Client: A tryptophan stands out in this site, on a helix that also carries two methionines. What is the protein, and how does the binder meet it? Here are the sequences.

Target: MLPKTPSIRCPLGVISVGGKIKLNIGWYLLNGPKRFGDLLRLMPETSRQMLTLQLRDLEQLGIIERKVFPQIPARVEYSLSEYGKGLEPMLRQMQQWEEEFPWILR

Starting minibinder: QSISDLLAELFEAMLYEIAGNHDSPNKKTVKEALKELKKAMKENGVDDEAIEFIDDFVEAFKEEKEKSKEYRKKLQ

Computed backbone of the complex, before any changes:
């Protein structure tokens, strides 16, 4: 059997892309619940598929909650869990780094 | 790898370690990711003051990890 599929060219590395998306999700949810479309618009470089994967990971880690509201069509919101809100100091430290040293994170 | 990429890898490793989950997509430990990040910052001429902010981040991580342990014990 011939080996691997050629690597798909991602603008950012897969691992680093996932971590950056998780960081941004945590950051945006500090301001309250967001719908999938809201998060996607806040992160225009991110595909729907990639955002779905990262949200699933964060939900499995217990950091975010997914809530379905009883309406038609159904409204789905993501928010930080009580546990996830405990990450606020870490998220603020990263935001402070970006603001004080923007050349480091580019 | 850029400094931004390495910071994201550190953050992701911290999330999984805080949750007590060993299945991080990034196989680096927090310790390994931190070492690589600091090395890259130094190699790129980052000021010692900016590098010292990482120590504050590590302290926040240690505190959250301890809180997470206590939270999980109370749920048991």
């Amino acid at each position: 059997m011939l080996p691997k599929t050629p690597s798909i060219r991602c603008p950012l590395g897969v691992i680093s892309v996932g971590g950056k998306i998780k960081l941004n999700i945590g950051w945006y949810l500090l301001n309250g619940p967001k719908r999938f479309g809201d998060l996607l618009r806040l992160m225009p470089e991110t595909s729907r598929q990639m955002l779905t994967l990262q949200l699933r990971d964060l939900e499995q880690l217990g950091i975010i909650e997914r809530k379905v509201f009883p309406q038609i069509p159904a409204r789905v919101e993501y928010s930080l869990s009580e546990y996830g809100k405990g990450l606020e100091p870490m998220l603020r430290q990263m935001q402070q780094w970006e603001e004080e040293f923007p050349w480091i994170l580019r | 790898q850029s400094i931004s990429d390495l910071l994201a890898e550190l953050f992701e490793a911290m999330l999984y370690e805080i949750a007590g989950n060993h299945d991080s997509p990034n196989k680096k430990t927090v310790k390994e990711a931190l070492k690589e990040l600091k090395k890259a910052m130094k190699e790129n001429g980052v000021d010692d003051e900016a590098i010292e902010f990482i120590d504050d981040f590590v302290e926040a991580f240690k505190e959250e990890k301890e809180k997470s342990k206590e939270y999980r014990k109370k749920l048991q």

Consultant: The target is an HTH hxlR-type domain-containing protein from Chloroflexota. Every structure and binding outcome we discuss is computed rather than measured.

Your tryptophan is Trp97, part of a greasy target surface with Met90, Met94 and Phe101. The binder's first helix lays Leu7, Phe11 and Met14 on that surface, while its Asp5 and Glu12 form salt bridges with target Lys20 and Lys22. Its third helix adds Phe53, Ile54 and Phe57. All mutations are in the binder, and each variant is compared with the template, meaning the best design so far.

Client: With Glu12Tyr and Asp56Pro, does the binder become less sticky?

Consultant: Yes, it is predicted to be less sticky, so the template stays. Tyrosine still rests against target Lys22 but cannot form the salt bridge, and it loses Gly19. Position 56 only grazes target Gln93 either way, though proline may strain the helix. Either mutation could be responsible.

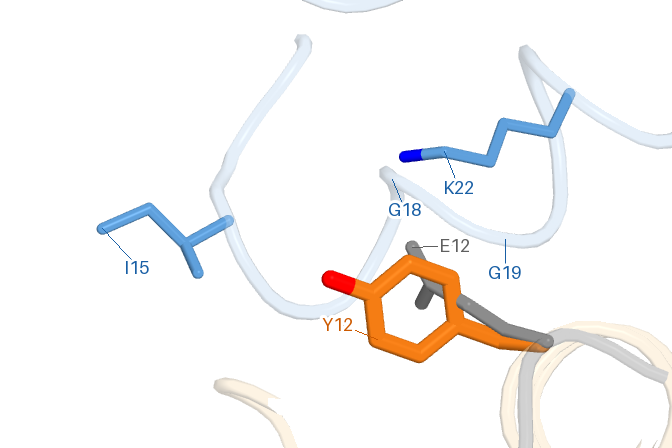
Glu12Tyr near target Gly19 and Lys22, with the old side chain gray, the new one orange and target residues blue. Throughout, dashed lines are the polar contacts of just the one model drawn; the discussion ignores those that don't recur across predictions.

Client: How does binding shift, if at all, with Asn21Lys and Glu64Arg?

Consultant: Predicted binding shifts upward, and both enter the template. The loop lysine settles against target Leu61, which asparagine only brushes. Arginine keeps glutamate's contact with target Gly86 and also reaches Leu87 and Met90. Both have long hydrocarbon stems that plausibly suit these nonpolar neighbours, but their contributions can't be separated.

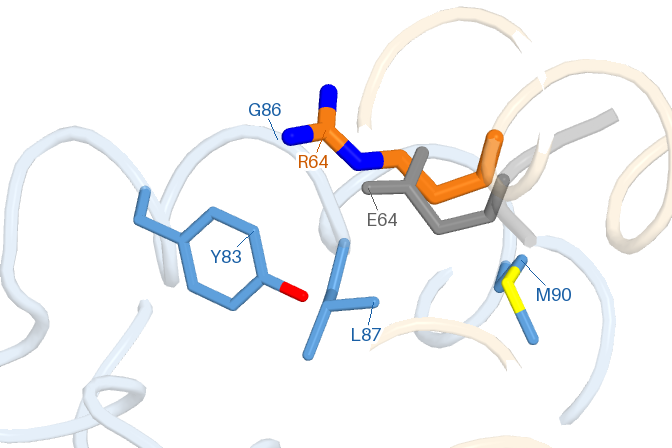
Glu64Arg beside target Gly86, Leu87 and Met90.

Client: Briefly: Ala50Leu with Phe57Ser, and binding?

Consultant: They greatly impair it in the prediction. Serine gives up the ring's contacts with target Met90 and Met94. Leucine leans on target Trp97 but loses alanine's backbone hydrogen bond there and its contact with Phe101. The binder changes position, perhaps from crowding at one spot and a gap at the other.

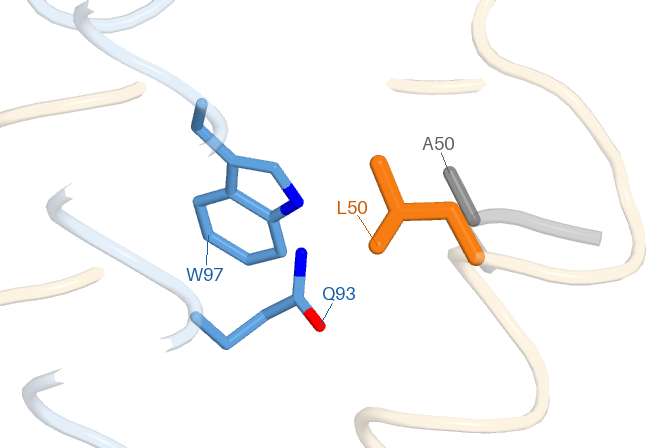
Ala50Leu near target Gln93 and Trp97, with the old binder laid onto the new pose.

Client: Should Ala50Glu and Phe57Leu go into affinity maturation?

Consultant: Optional; predicted binding seems unaffected, and the template stays. Leucine covers target Met90 and Met94 as phenylalanine does, suggesting that position 57 needs hydrocarbon more than a ring. Glutamate lies against target Phe101 and Trp103, without alanine's backbone bond to Trp97.

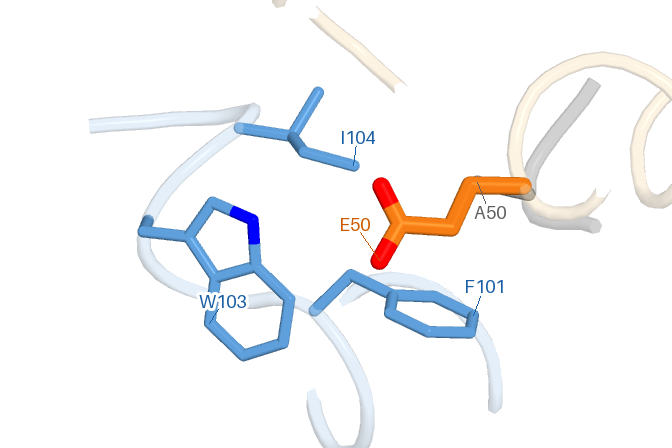
Ala50Glu among target Phe101, Trp103 and Ile104.

Client: Do Glu12Lys, Phe53Met and Arg64Glu make the binder less sticky?

Consultant: Yes, far less by prediction. No reliable bound arrangement emerges, so only the old contacts offer clues. Lysine puts a positive charge where glutamate pairs with target Lys22, methionine replaces the ring on target Trp97 and Phe101, and the arginine reaching target Met90 is gone. Repulsion is one plausible cause among several.

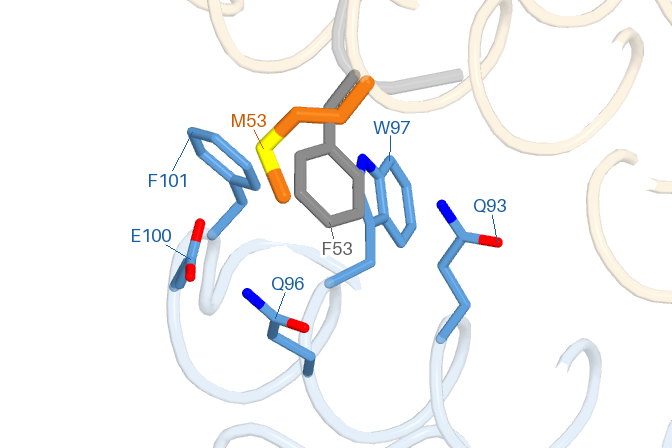
Phe53Met near target Trp97 and Phe101, with the variant laid onto the template's pose.

Client: Which way, if any, does binding move with Glu12Trp and Leu15Tyr?

Consultant: Sharply downward in the model, again without a trustworthy placement. In the template, the glutamate pairs with target Lys22, and the leucine fits among target Lys22, Ile63 and Leu87. Two large rings may not fit there, and neither supplies the negative charge.

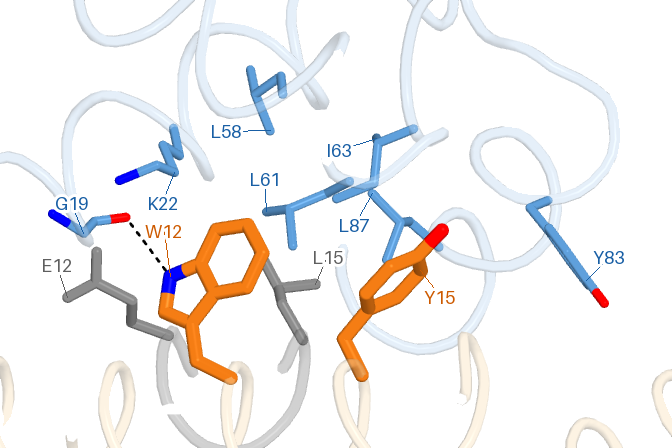
Glu12Trp and Leu15Tyr near target Lys22, Ile63 and Leu87.

Client: In short, what do Ala8Ser, Met14Leu and Tyr16Leu do to binding?

Consultant: They are predicted to impair it severely. Serine keeps alanine's contacts with target Gly19 and Lys20, but binder position 14 lets go of target Met90, and position 16 of target Leu61. The binder also moves and loses packing on target Leu87. Thinner nonpolar coverage may explain this, though no single mutation can be blamed.

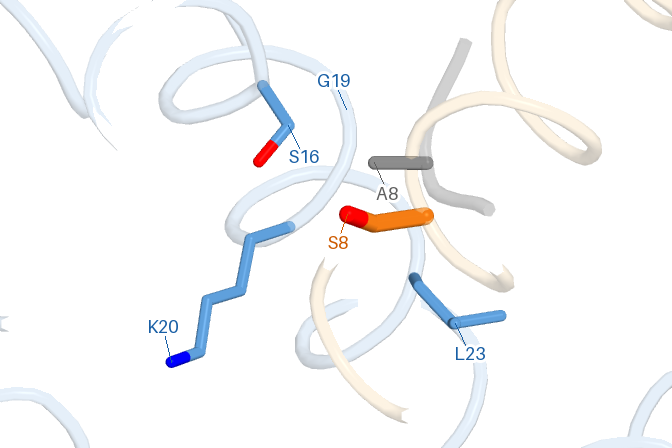
Ala8Ser beside target Gly19, Lys20 and Leu23.

Client: Do Phe53Asp and Ile54Leu belong in a maturation round?

Consultant: No; they seem to undermine modelled binding. The phenylalanine spans target Gln93, Gln96, Trp97 and Phe101, whereas aspartate holds none of them, perhaps because a short, charged group suits that aromatic patch poorly. Leucine touches target Trp97 as isoleucine does, but its different shape could also contribute.

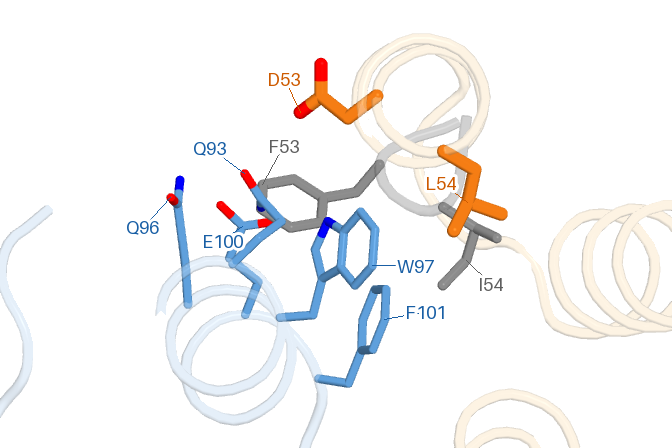
Phe53Asp and Ile54Leu facing target Gln93, Trp97 and Phe101.

Client: Is the binder less sticky with Pro25Glu, Ile54Leu and Asp56Asn?

Consultant: Yes, it is expected to be less sticky. Here leucine only skims target Trp97, loop position 25 loses its faint touch on target Asp57, and position 56 stays marginal. A few contacts appear elsewhere, so the explanation is incomplete. Ile54Leu recurs from the previous variant, which makes it a suspect.

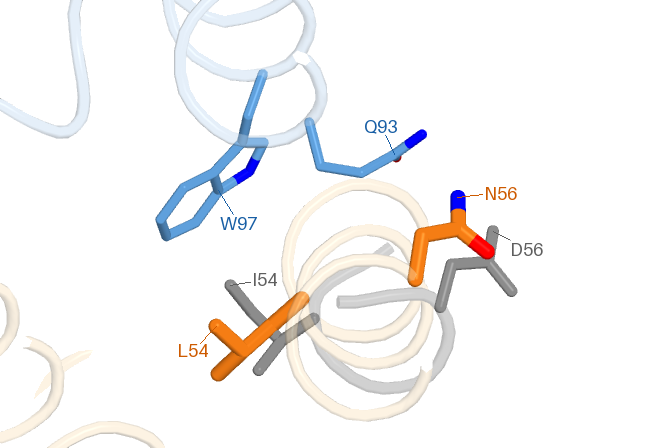
Ile54Leu and Asp56Asn near target Gln93 and Trp97.

Client: Could you tell me how binding shifts with Ala60Leu and Phe61Tyr?

Consultant: It shifts upward in the prediction, and both join the template. Alanine hardly reaches the target, while leucine rests on its Pro89, Met90 and Gln93. Either ring at binder position 61 only grazes target Met90. Filling spare room at position 60 is an appealing explanation, but the mutations come as a pair.

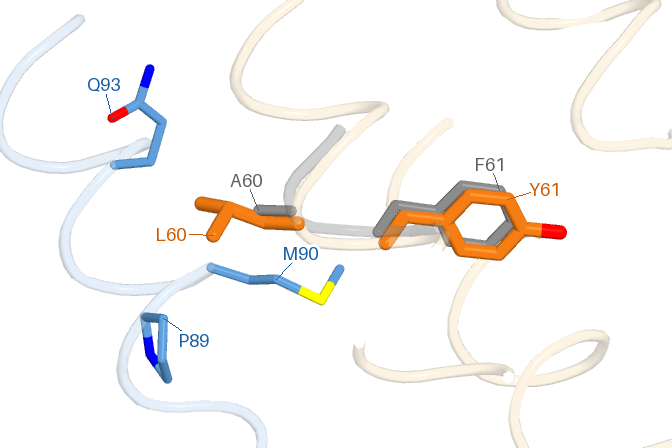
Ala60Leu and Phe61Tyr beside target Pro89, Met90 and Gln93.

Client: Briefly: Ala50Pro plus Phe57Leu?

Consultant: They improve computed binding and are carried forward. Proline keeps alanine's contact with target Phe101, adds Trp97 and Ile104, and makes a backbone hydrogen bond to Trp97. It sits near the start of its helix, where proline is usually tolerated. Leucine retains target Met90, Gln93 and Met94. Since Phe57Leu is neutral alongside Ala50Glu, proline may be the difference, though that comparison uses an earlier template.

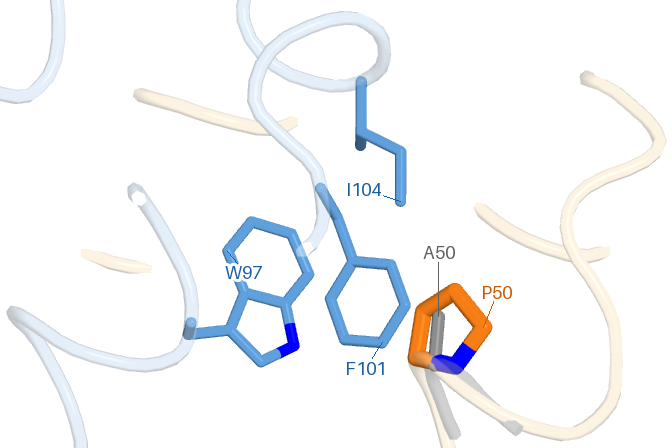
Ala50Pro among target Trp97, Phe101 and Ile104.

Client: Should Asp5Glu and Phe53Ala go into maturation?

Consultant: Optional; computed binding seems unchanged, and neither is adopted here. Position 5 loses its salt bridge to target Lys20, and alanine keeps only traces of the ring's packing on target Trp97 and Phe101. The contacts don't explain this tolerance, but it warns against calling binder Phe53 essential.

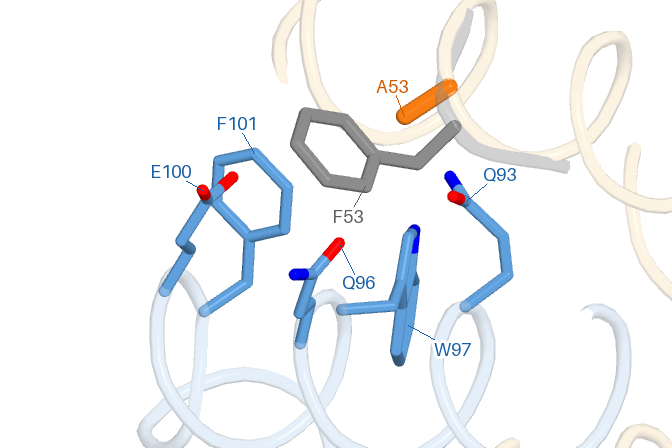
Phe53Ala facing target Gln93, Trp97 and Phe101.

Client: With Asp5Glu, Ala8Phe and Ile54Val, does the binder lose stickiness?

Consultant: No, it is predicted to become stickier, and all three pass into the template. Alanine touches target Gly19 and Lys20; phenylalanine stretches from Lys20 to Leu23 and Met94. The salt bridge at position 5 disappears, and valine draws back from target Trp97, which binder Ile3 and Ser4 now engage. Added nonpolar contact may outweigh the losses, but the credit belongs to the set.

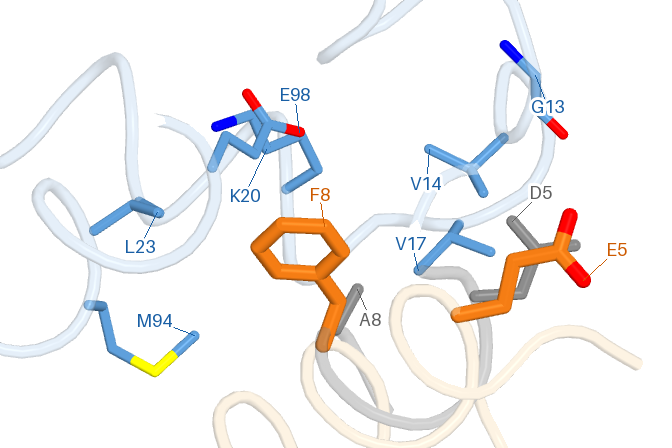
Ala8Phe and Asp5Glu near target Val17, Lys20, Leu23 and Met94.

Client: Does binding shift with Leu7Ala and Lys31Glu?

Consultant: It doesn't shift appreciably in the model, so the template stands. Alanine keeps target Trp97 but loses Met94, and position 31, on the second helix, has no lasting target contact with either charge. Binder Phe8 and Phe11 also cover that methionine, which may make the leucine dispensable.

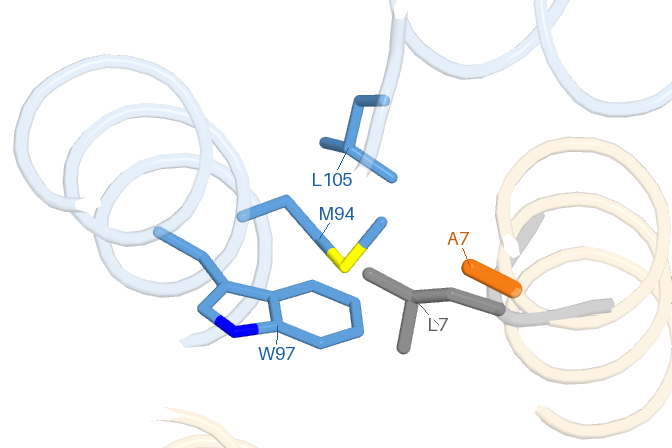
Leu7Ala beside target Met94, Trp97 and Leu105.

Client: In brief: Leu7Ala with Phe8Ala, and binding?

Consultant: No clear predicted effect, and no new template. Both positions lose target Met94, and position 8 trades target Leu23 for Gly19. New contacts, such as binder Phe11 on target Leu91, may compensate. This is a reason not to assign the earlier gain to binder Phe8 alone.

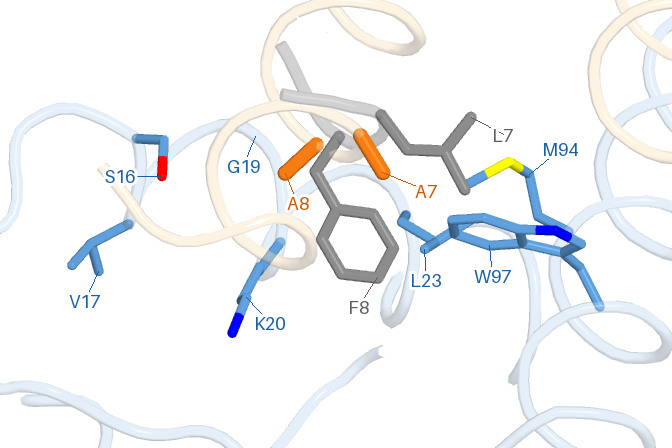
Phe8Ala and Leu7Ala near target Leu23, Met94 and Trp97.

Client: Would you take Ser4Tyr, Phe8Asp and Phe53Asp into maturation?

Consultant: No; they seem to undermine predicted binding badly. Tyrosine lies on target Lys20 and Ile104 but lacks serine's hydrogen bond to Trp97. Binder Asp8 bonds to the backbone of target Leu23 yet abandons Met94, and binder Asp53 scarcely meets the target. The binder is displaced, plausibly because burying two charges on a greasy surface is costly.

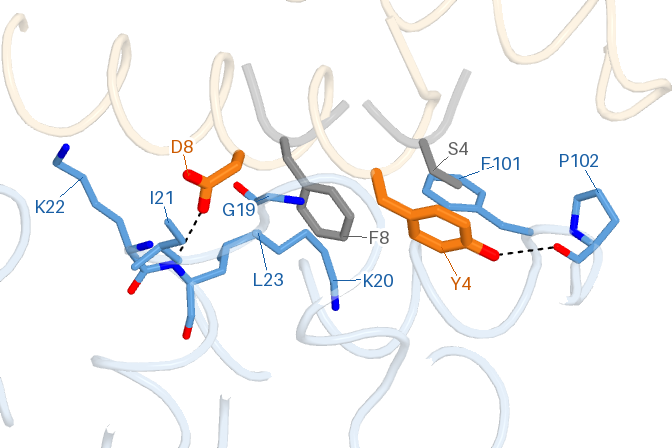
Phe8Asp and Ser4Tyr near target Lys20, Leu23 and Phe101.

Client: Do Ile3Leu, Phe53Ser and Tyr71Glu leave the binder less sticky?

Consultant: Yes, much less in the prediction, and it sits differently. Serine retains none of the ring's contacts, while position 3 moves from target Trp97 and Ile104 to Leu105. Position 71 makes no stable target contact before or after. Loosening two holds on the tryptophan together may be too much.

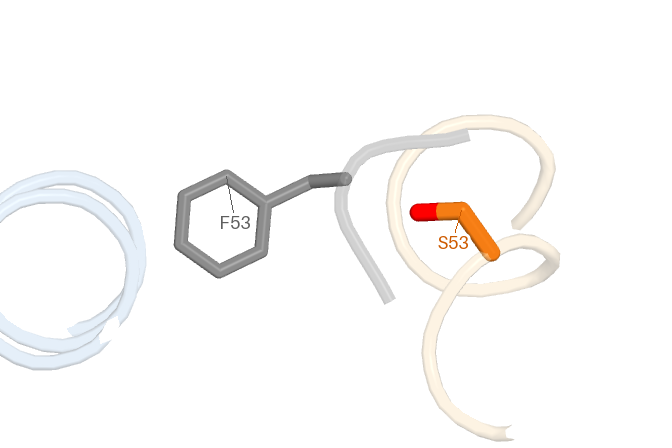
Phe53Ser, with the old binder laid onto the new pose and no target residue close enough to draw.

Client: How does binding respond to Phe11Leu and Pro25Ser?

Consultant: Computed binding shifts downward. Leucine keeps target Leu23 and Met94 but misses Met90, which binder Arg64 also loses. Serine drops proline's faint contacts with target Lys22 and Asp57. Shorter reach at position 11 or a floppier loop could each be the cause.

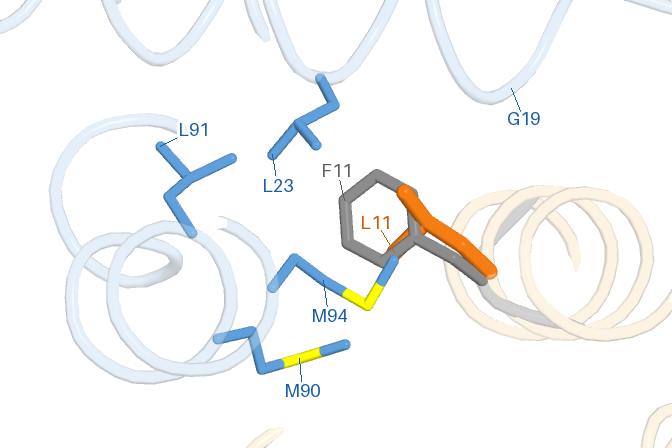
Phe11Leu among target Leu23, Met90 and Met94.

Client: Briefly: Tyr16Lys and Phe53Thr?

Consultant: They greatly impair predicted binding. Lysine still touches target Leu61 but loses tyrosine's hydrogen bond to Asp57. Threonine holds target Gln93 and Trp97 through hydrogen bonds, yet gives up Gln96 and Phe101. Polar bonding may be a poor substitute there, although either mutation could drive the drop.

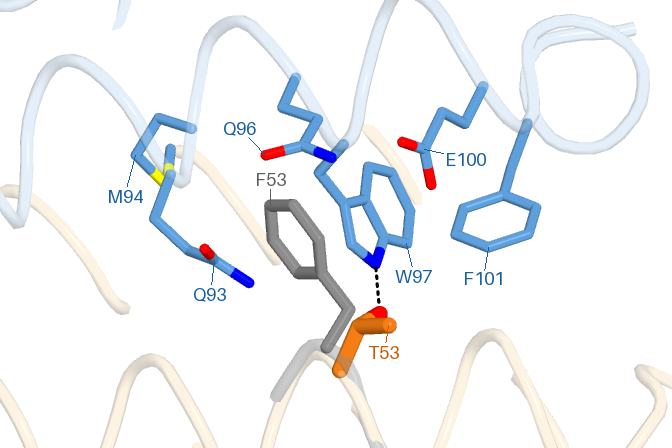
Phe53Thr facing target Gln93, Trp97 and Phe101.

Client: Which design comes out best overall?

Consultant: The template carrying Asp5Glu, Ala8Phe, Asn21Lys, Ala50Pro, Ile54Val, Phe57Leu, Ala60Leu, Phe61Tyr and Glu64Arg. It is predicted to bind far better than the starting design, with a confidently modelled interface.

Its sequence: QSISELLFELFEAMLYEIAGKHDSPNKKTVKEALKELKKAMKENGVDDEPIEFVDDLVELYKERKEKSKEYRKKLQ

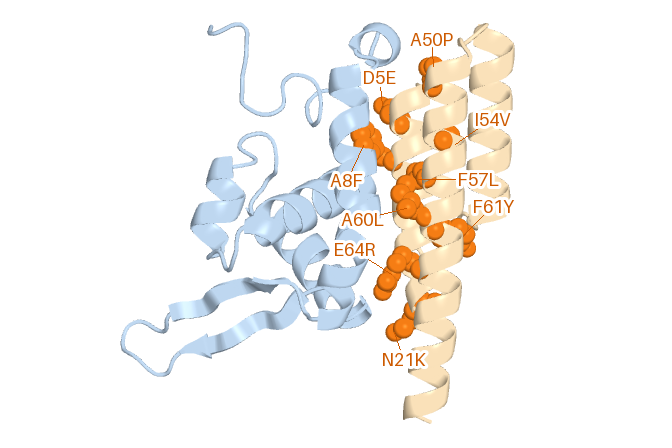
The whole final complex, with the target pale blue, the binder pale orange and side chains that differ from the start as orange spheres.

Client: So what does this target want from a binder?

Consultant: The predictions favor broad nonpolar coverage of its Met90, Met94, Trp97 and Phe101, with polar partners at the rim. Because the mutations come in groups, preferences at single positions remain inferences.

On the binder's first helix, they favor a large hydrophobe such as Phe11, along with Met14 and Leu15, an acid at 12 for target Lys22, and tyrosine at 16 for target Asp57 and Leu61. On the third helix, they favor proline at 50, leucine or phenylalanine at 57, and leucine at 60. Long-stemmed Lys21 and Arg64 extend the binder's coverage at the edges. Binder positions 7 and 8 tolerate alanine, as does 53 on an earlier template, though phenylalanine there reaches more of the target.

They argue against replacing binder Glu12, crowding position 15, or putting leucine at 54 or proline in mid-helix. The most consistent warning is against small polar or acidic side chains at 8, 53 or 57, where the binder faces the target's greasy surface.